# Shaping a minibinder interface against a PTS subunit IIA

The target is PTS lactose/cellobiose transporter subunit IIA from Lentilactobacillus.

Target sequence: MKDAELNQISMTMLSQAGKAKKNIQEALVVMEQSEADADRVAEYLGNAHEALVEAHKAQNRAIKHSDTLTYSLLFTHAQDTLMNTEEGLFLVQHFIKIINNKLK

Starting binder sequence: MSPEAKAFVERLIAAGQDAKDRFKEAEKSIDDPEARREEARKIFKEAQKEFGDILDEVTDAGSIDISYYAYSAFRVIDGAIRAELRRILAQ

The predicted pose of the binder on its target:
Amino acid sequence: MKDAELNQISMTMLSQAGKAKKNIQEALVVMEQSEADADRVAEYLGNAHEALVEAHKAQNRAIKHSDTLTYSLLFTHAQDTLMNTEEGLFLVQHFIKIINNKLK
Amino acid sequence: MSPEAKAFVERLIAAGQDAKDRFKEAEKSIDDPEARREEARKIFKEAQKEFGDILDEVTDAGSIDISYYAYSAFRVIDGAIRAELRRILAQ
Repeated sequence: MKDAELNQISMTMLSQAGKAKKNIQEALVVMEQSEADADRVAEYLGNAHEALVEAHKAQNRAIKHSDTLTYSLLFTHAQDTLMNTEEGLFLVQHFIKIINNKLK
Repeated sequence: MSPEAKAFVERLIAAGQDAKDRFKEAEKSIDDPEARREEARKIFKEAQKEFGDILDEVTDAGSIDISYYAYSAFRVIDGAIRAELRRILAQ
């Protein structure tokens, strides 16, 4: 895979991870209100998930066409960013379940 | 972890183990260093394609729970496979 193509994939991954983080943050802001609108929370978390799906599609293309030990700091950073964003969504979704079942 | 997430993780592990076994066999059976390195690069390329095909199915499943566990496992397995390739290429 050419360096320019890998850089473009990496930038796509970072852009989509940023969009997902923004939507997760917006969901949390809604949940901080005393009368949280569950439909708005679900919408923001759905948007975050869609962005992560697009980032993963890009990452999968890079993985499939990897043919050497070529190191890319940008791609490595993008993978790490994508992983921490995904963990954030995973945890938020589970905390919502906990709140709904235990703290209402 | 869900049974579906576990199944994907097990498939990634199996693909990684297959690549490790093939690296070991190439090392054992190919004496010419250049030929051995060429075979190792082929093994790596094929493993990367298989990882990507499995991860496409992970992404298509549309579950953050599945994605979280599968990609976390992949990062570890991929690192191990790259370390094996690096070791063989240095011979």

Every structure here is predicted, and every outcome is computed from those structures rather than measured.

## Helices 2 and 3 and their connecting loop

What happens when G52A, S63E and S67A enter the starting binder, the initial template?

Prediction: The design scores far below the template. In helix 2, Ala52 presses against the target's Ile63 and Lys64, which glycine only grazed. In helix 3, Ala67 lacks the hydroxyl that hydrogen-bonded to target Glu86, while loop residue 63 still just brushes target His49. Crowding or the missing bond could be responsible, but their effects cannot be separated.

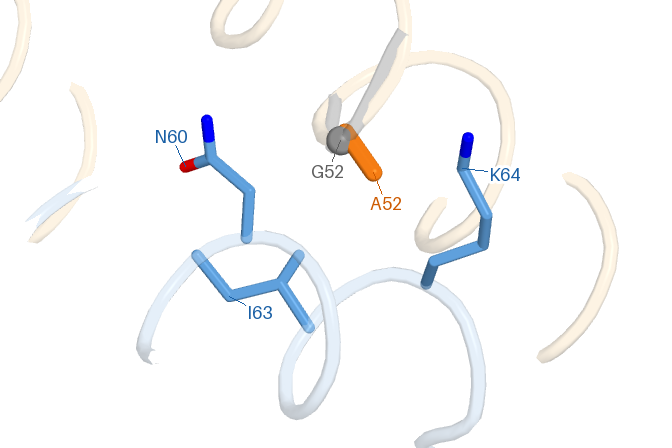
G52A beside target Asn60, Ile63 and Lys64, with the old side chain in gray, the new one in orange and target residues in blue. Dashes in these pictures mark polar contacts in a single prediction; some don't hold up in repeat predictions, and the text doesn't count them.

What does Y68F do in helix 3?

Prediction: It ranks about level with the template and is not kept. Like tyrosine, Phe68 lies against the target's Glu87 and Phe90 and bonds to Glu86 through its backbone. It also packs against that glutamate. The tyrosine hydroxyl appears dispensable in this setting.

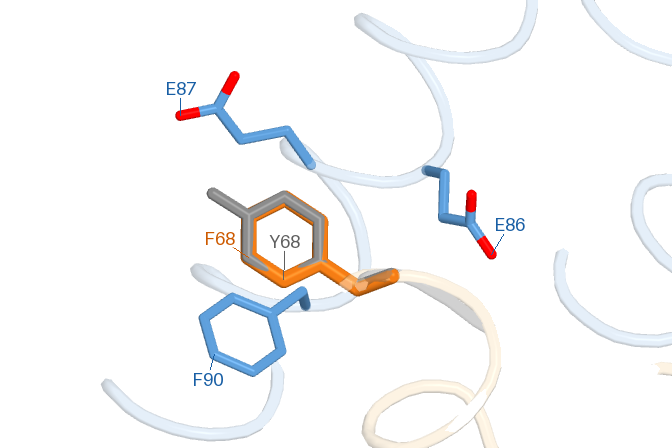
Y68F with target Glu86, Glu87 and Phe90.

How does the neighbouring substitution Y69V fare?

Prediction: It comes out behind. The binder's Tyr69 rests on target Phe90, whereas the shorter valine finds no lasting contact. Binder Tyr68 also leaves Phe90, and Ser67 loses its bond to target Glu86, suggesting that the ring at 69 helps seat this whole stretch of helix.

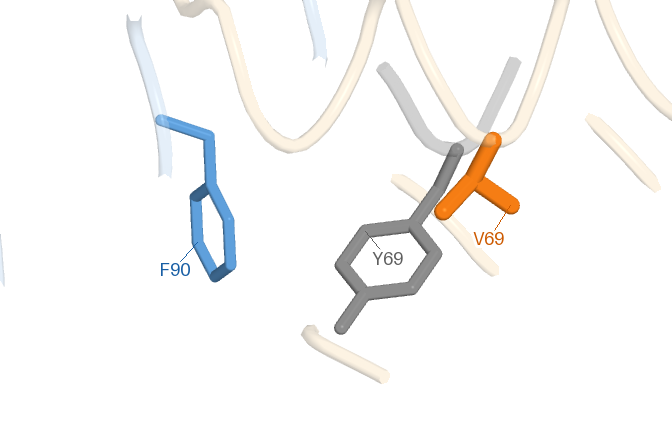
Y69V with target Phe90.

What follows from combining Q48R, F74K and L89V?

Prediction: The result is a large predicted loss. In helix 2, Arg48 hydrogen-bonds to target Ser66 and the Ile63 backbone, where glutamine simply leaned on Ser66. In helix 3, Lys74 still meets target Ile63, but a charged side chain may suit that hydrophobic partner less than a ring does. Val89 gives up a faint contact with target Leu69, and binder Ser67 and Arg82 both lose hydrogen bonds.

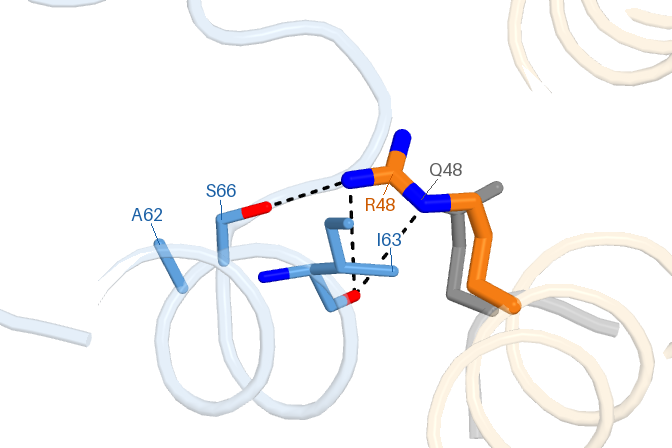
Q48R with target Ala62, Ile63 and Ser66.

Where does a design with K49W, F74Q and R75W rank?

Prediction: It ranks far worse than the template. Trp49 in helix 2 turns a glancing contact with target Lys64 into packing and a bond to its backbone. However, Gln74 scarcely reaches target Ile63, and Trp75 lies against target Asp80 without arginine's salt bridge. Reduced hydrophobic cover of Ile63 is one plausible cost.

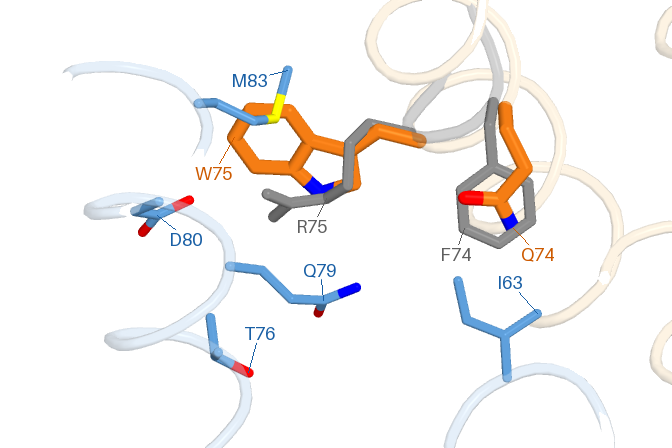
R75W and F74Q with target Ile63, Gln79, Asp80 and Met83.

What is the effect of L55N, S63N and Y68M?

Prediction: The design falls far behind, although the substituted residues' contacts explain little. Asn55 keeps the backbone bond to target Asn60, Asn63 stays at the fringe of target His49, and Met68 holds target Glu86 and Phe90 while leaving Glu87. Elsewhere, binder Tyr71 parts from target Gln59 and Asn60, so the damage may be indirect.

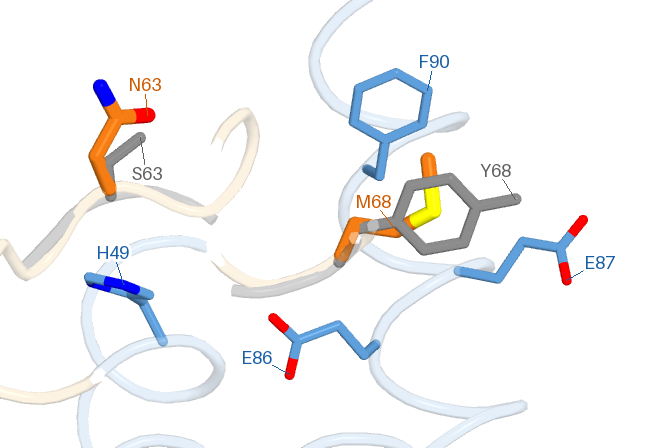
Y68M and S63N with target His49, Glu86, Glu87 and Phe90.

## Around the target's loop and Asn60

How do F44Q, K49V and R75I compare with the template?

Prediction: The ranking is essentially unchanged, and the template stays. In helix 2, Gln44 keeps target Thr68 but releases Asp67, while Val49, like lysine, hardly meets target Lys64. Ile75 gives up the salt bridge to target Asp80 yet still packs against Met83, a natural hydrophobic partner. Either the bridge matters little or new contacts, such as binder Tyr68 on Met83, compensate.

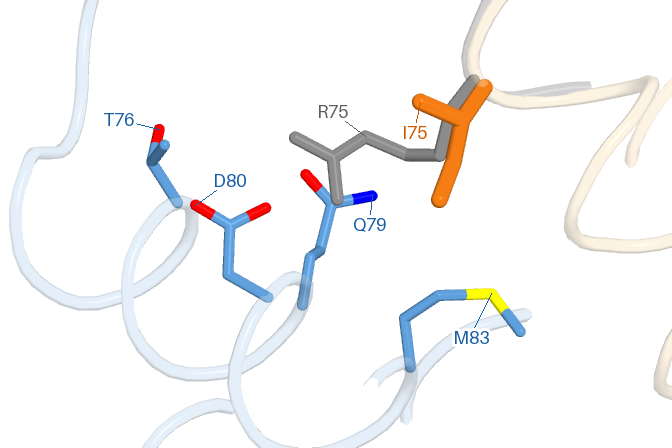
R75I with target Gln79, Asp80 and Met83.

What comes of D56S, F74I and L85W together?

Prediction: This design scores below the template. The broad Trp85 ring in helix 3 covers target Asp67, Thr68 and Leu69, where leucine reached only Leu69. But Ser56 in helix 2 loses aspartate's hydrogen bond to target Asn60 and salt bridge to Lys64, and Ile74 loses hold of target Ile63. These losses seem to outweigh the added packing.

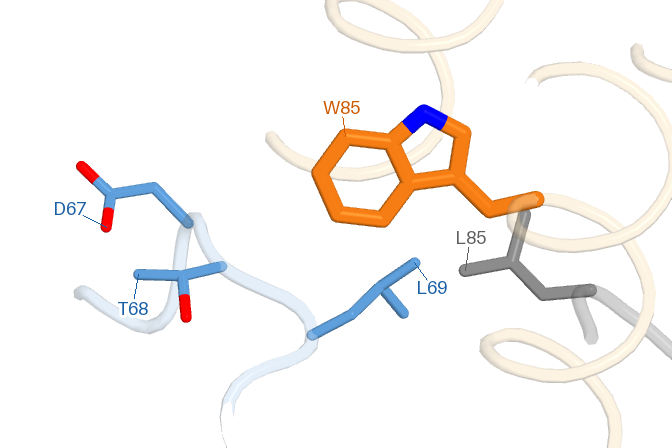
L85W with target Asp67, Thr68 and Leu69.

How does the binder respond to G62Q, Y69D and R82N?

Prediction: It takes a large predicted loss. Gln62 in the loop only skims target His49 and Val53. Asp69 abandons target Phe90, as valine did, and Asn82 appears too short to reproduce arginine's bond to target Ser66 or its packing against Leu69. Helix 3 thus loses contacts near both ends, which may loosen its fit.

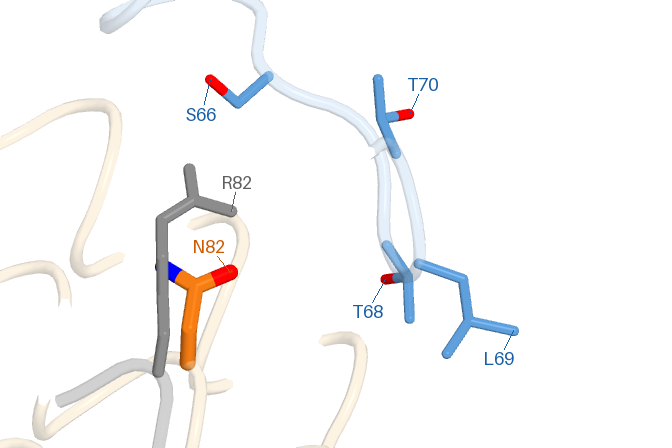
R82N with target Ser66, Thr68, Leu69 and Thr70.

What about L55R, F74Y and R82Y?

Prediction: The design ranks worse than the template. Arg55 keeps leucine's backbone bond and adds hydrogen bonds to target His56, Gln59 and Asn60, while Tyr74 stays on target Ile63. Tyr82, however, trades target Ser66 and Leu69 for a marginal contact with the target's Tyr71, and binder Phe44 and Lys45 leave target Asp67. A poorer hold on the target's loop is a possible cause.

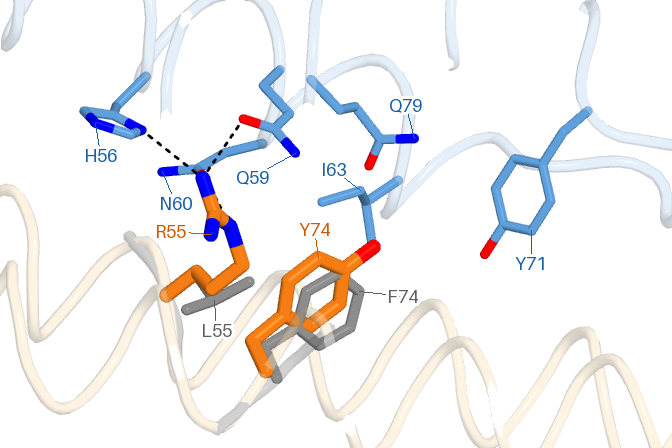
L55R and F74Y with target His56, Gln59, Asn60 and Ile63.

What happens when D56L accompanies F74I and L85W?

Prediction: The design scores far below the template, and its placement on the target is too uncertain to read contacts from. It differs from the earlier Ser56 design only at position 56, so leucine seems even less suitable there than serine. Its nonpolar side chain can replace neither of aspartate's links to target Asn60 and Lys64.

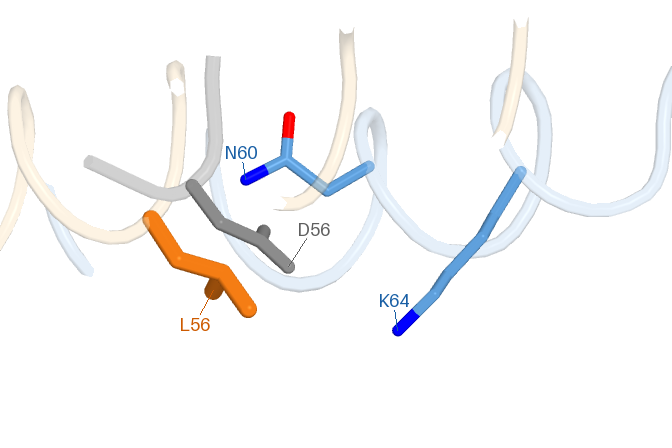
D56L with target Asn60 and Lys64.

What does G52M do on its own?

Prediction: It comes out far behind, with no reliable arrangement of the complex. The template's Gly52 sits just within reach of target Ile63 and Lys64, so methionine probably has too little room. The earlier loss involving Ala52 fits that reading.

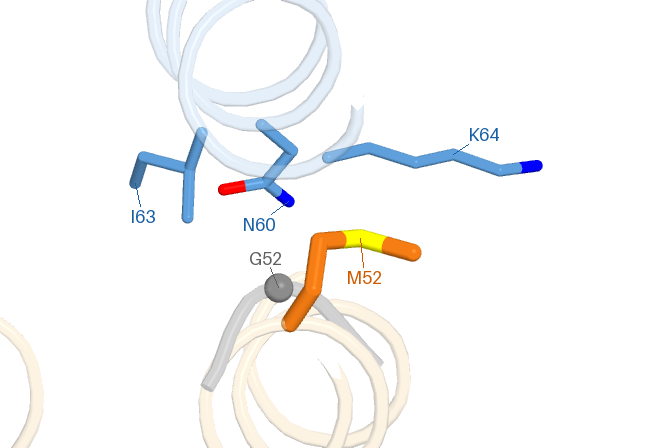
G52M with target Asn60, Ile63 and Lys64.

## The binder's loop and the first turns of helix 3

How does Y71N change the ranking?

Prediction: It brings a predicted gain, and this design becomes the template. The binder's Tyr71 packed against target His56 and Gln59 and bonded to Asn60. Asn71 keeps only the His56 contact, while binder Ser67 gains a hydrogen bond to that histidine. The smaller side chain may let helix 3 settle more comfortably despite touching less of the target itself.

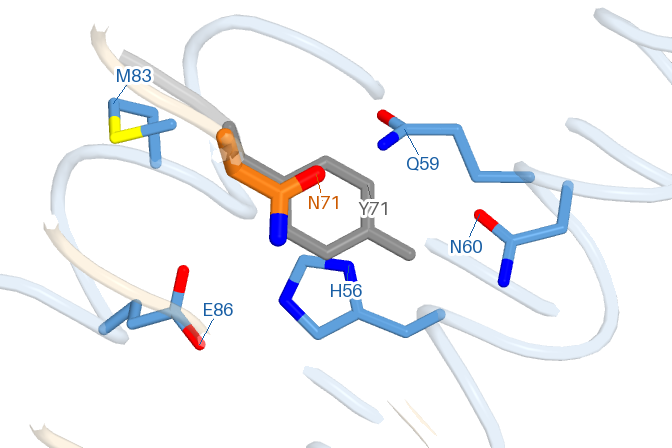
Y71N with target His56, Gln59 and Asn60.

What do G62R, I64V and L89M do to the Asn71 template?

Prediction: The two designs score about the same, so these substitutions are set aside. Arg62 forms a salt bridge with target Glu50, where glycine merely skirted His49. Val64 keeps target Leu89 and Phe90 and exchanges Glu86 for His49 and Gln93. Binder Met89, like leucine, only grazes target Leu69. The contacts do not show why no gain follows.

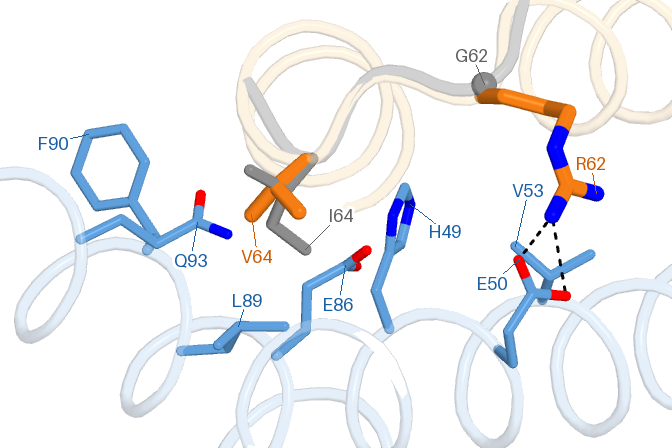
I64V and G62R with target His49, Glu50, Leu89, Phe90 and Gln93.

And if G62R comes with D65P and V76K?

Prediction: This design scores above the template and replaces it. Arg62 again pairs with target Glu50 and now also lies against Val53. Pro65 keeps aspartate's contact with target Phe90 but drops its bond to His94, and position 76 has no stable target contact before or after. Proline often suits a helix's first turn and may steady binder Ile64, which shifts from target Glu86 to His49 and Gln93. No substitution can take sole credit, especially as Arg62 also appears in a design that gained nothing.

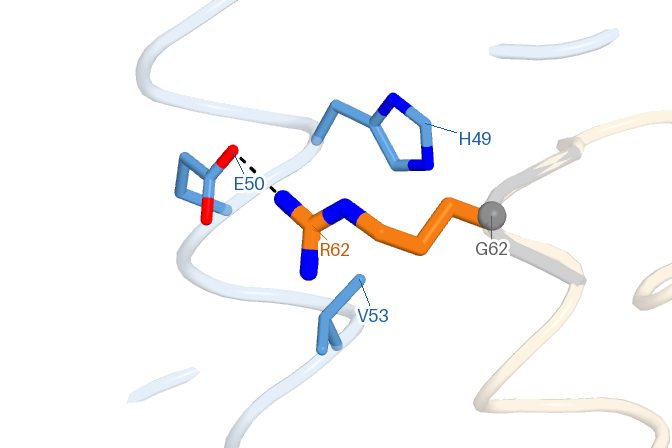
G62R with target His49, Glu50 and Val53.

How does R75Q fare on this template?

Prediction: It makes no appreciable difference, and Arg75 is retained. Glutamine exchanges packing on target Gln79 and the Asp80 salt bridge for contact with Met83, which binder Tyr68 now reaches too. As in the Ile75 design, the bridge appears replaceable.

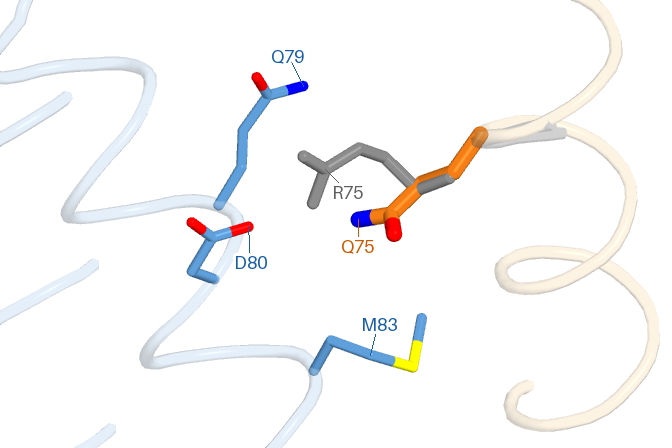
R75Q with target Gln79, Asp80 and Met83.

## The whole interface

The best design carries G62R, D65P, Y71N and V76K. It ranks far better than the starting binder, and its interface is predicted with confidence.

Final sequence: MSPEAKAFVERLIAAGQDAKDRFKEAEKSIDDPEARREEARKIFKEAQKEFGDILDEVTDARSIPISYYANSAFRKIDGAIRAELRRILAQ

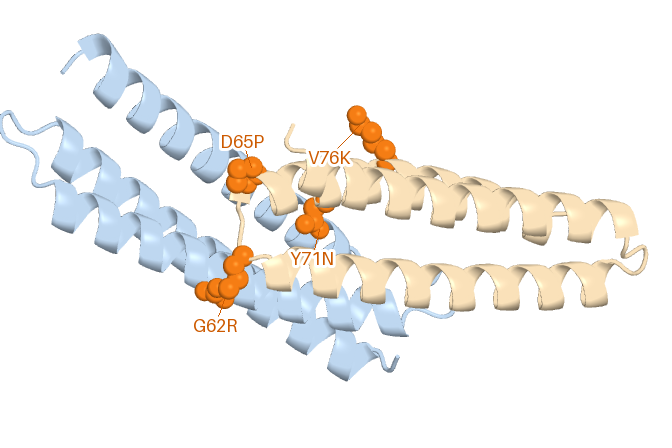
The final complex, with the target in pale blue, the binder in pale orange and side chains that differ from the start as orange spheres.

The predictions favor a binder that surrounds target Phe90 with nonpolar surface, supplied here by Ile64, Pro65 and aromatic rings at 68 and 69. Near target His56, they prefer compact Asn71 to tyrosine, with binder Ser67 bonding to both His56 and target Glu86. The best model also pairs binder Asp56 with target Asn60 and Lys64, Phe74 with target Ile63, Arg82 with the target's loop, and Arg62 with target Glu50, although these positions were varied from the template only alongside others. Position 75 is more permissive, accepting glutamine in place of arginine.

The predictions argue against bulk at binder Gly52 and against removing the ring at 69. More tentatively, they disfavor replacing Asp56, Ser67, Phe74 or Arg82, even when the same design gains contacts elsewhere.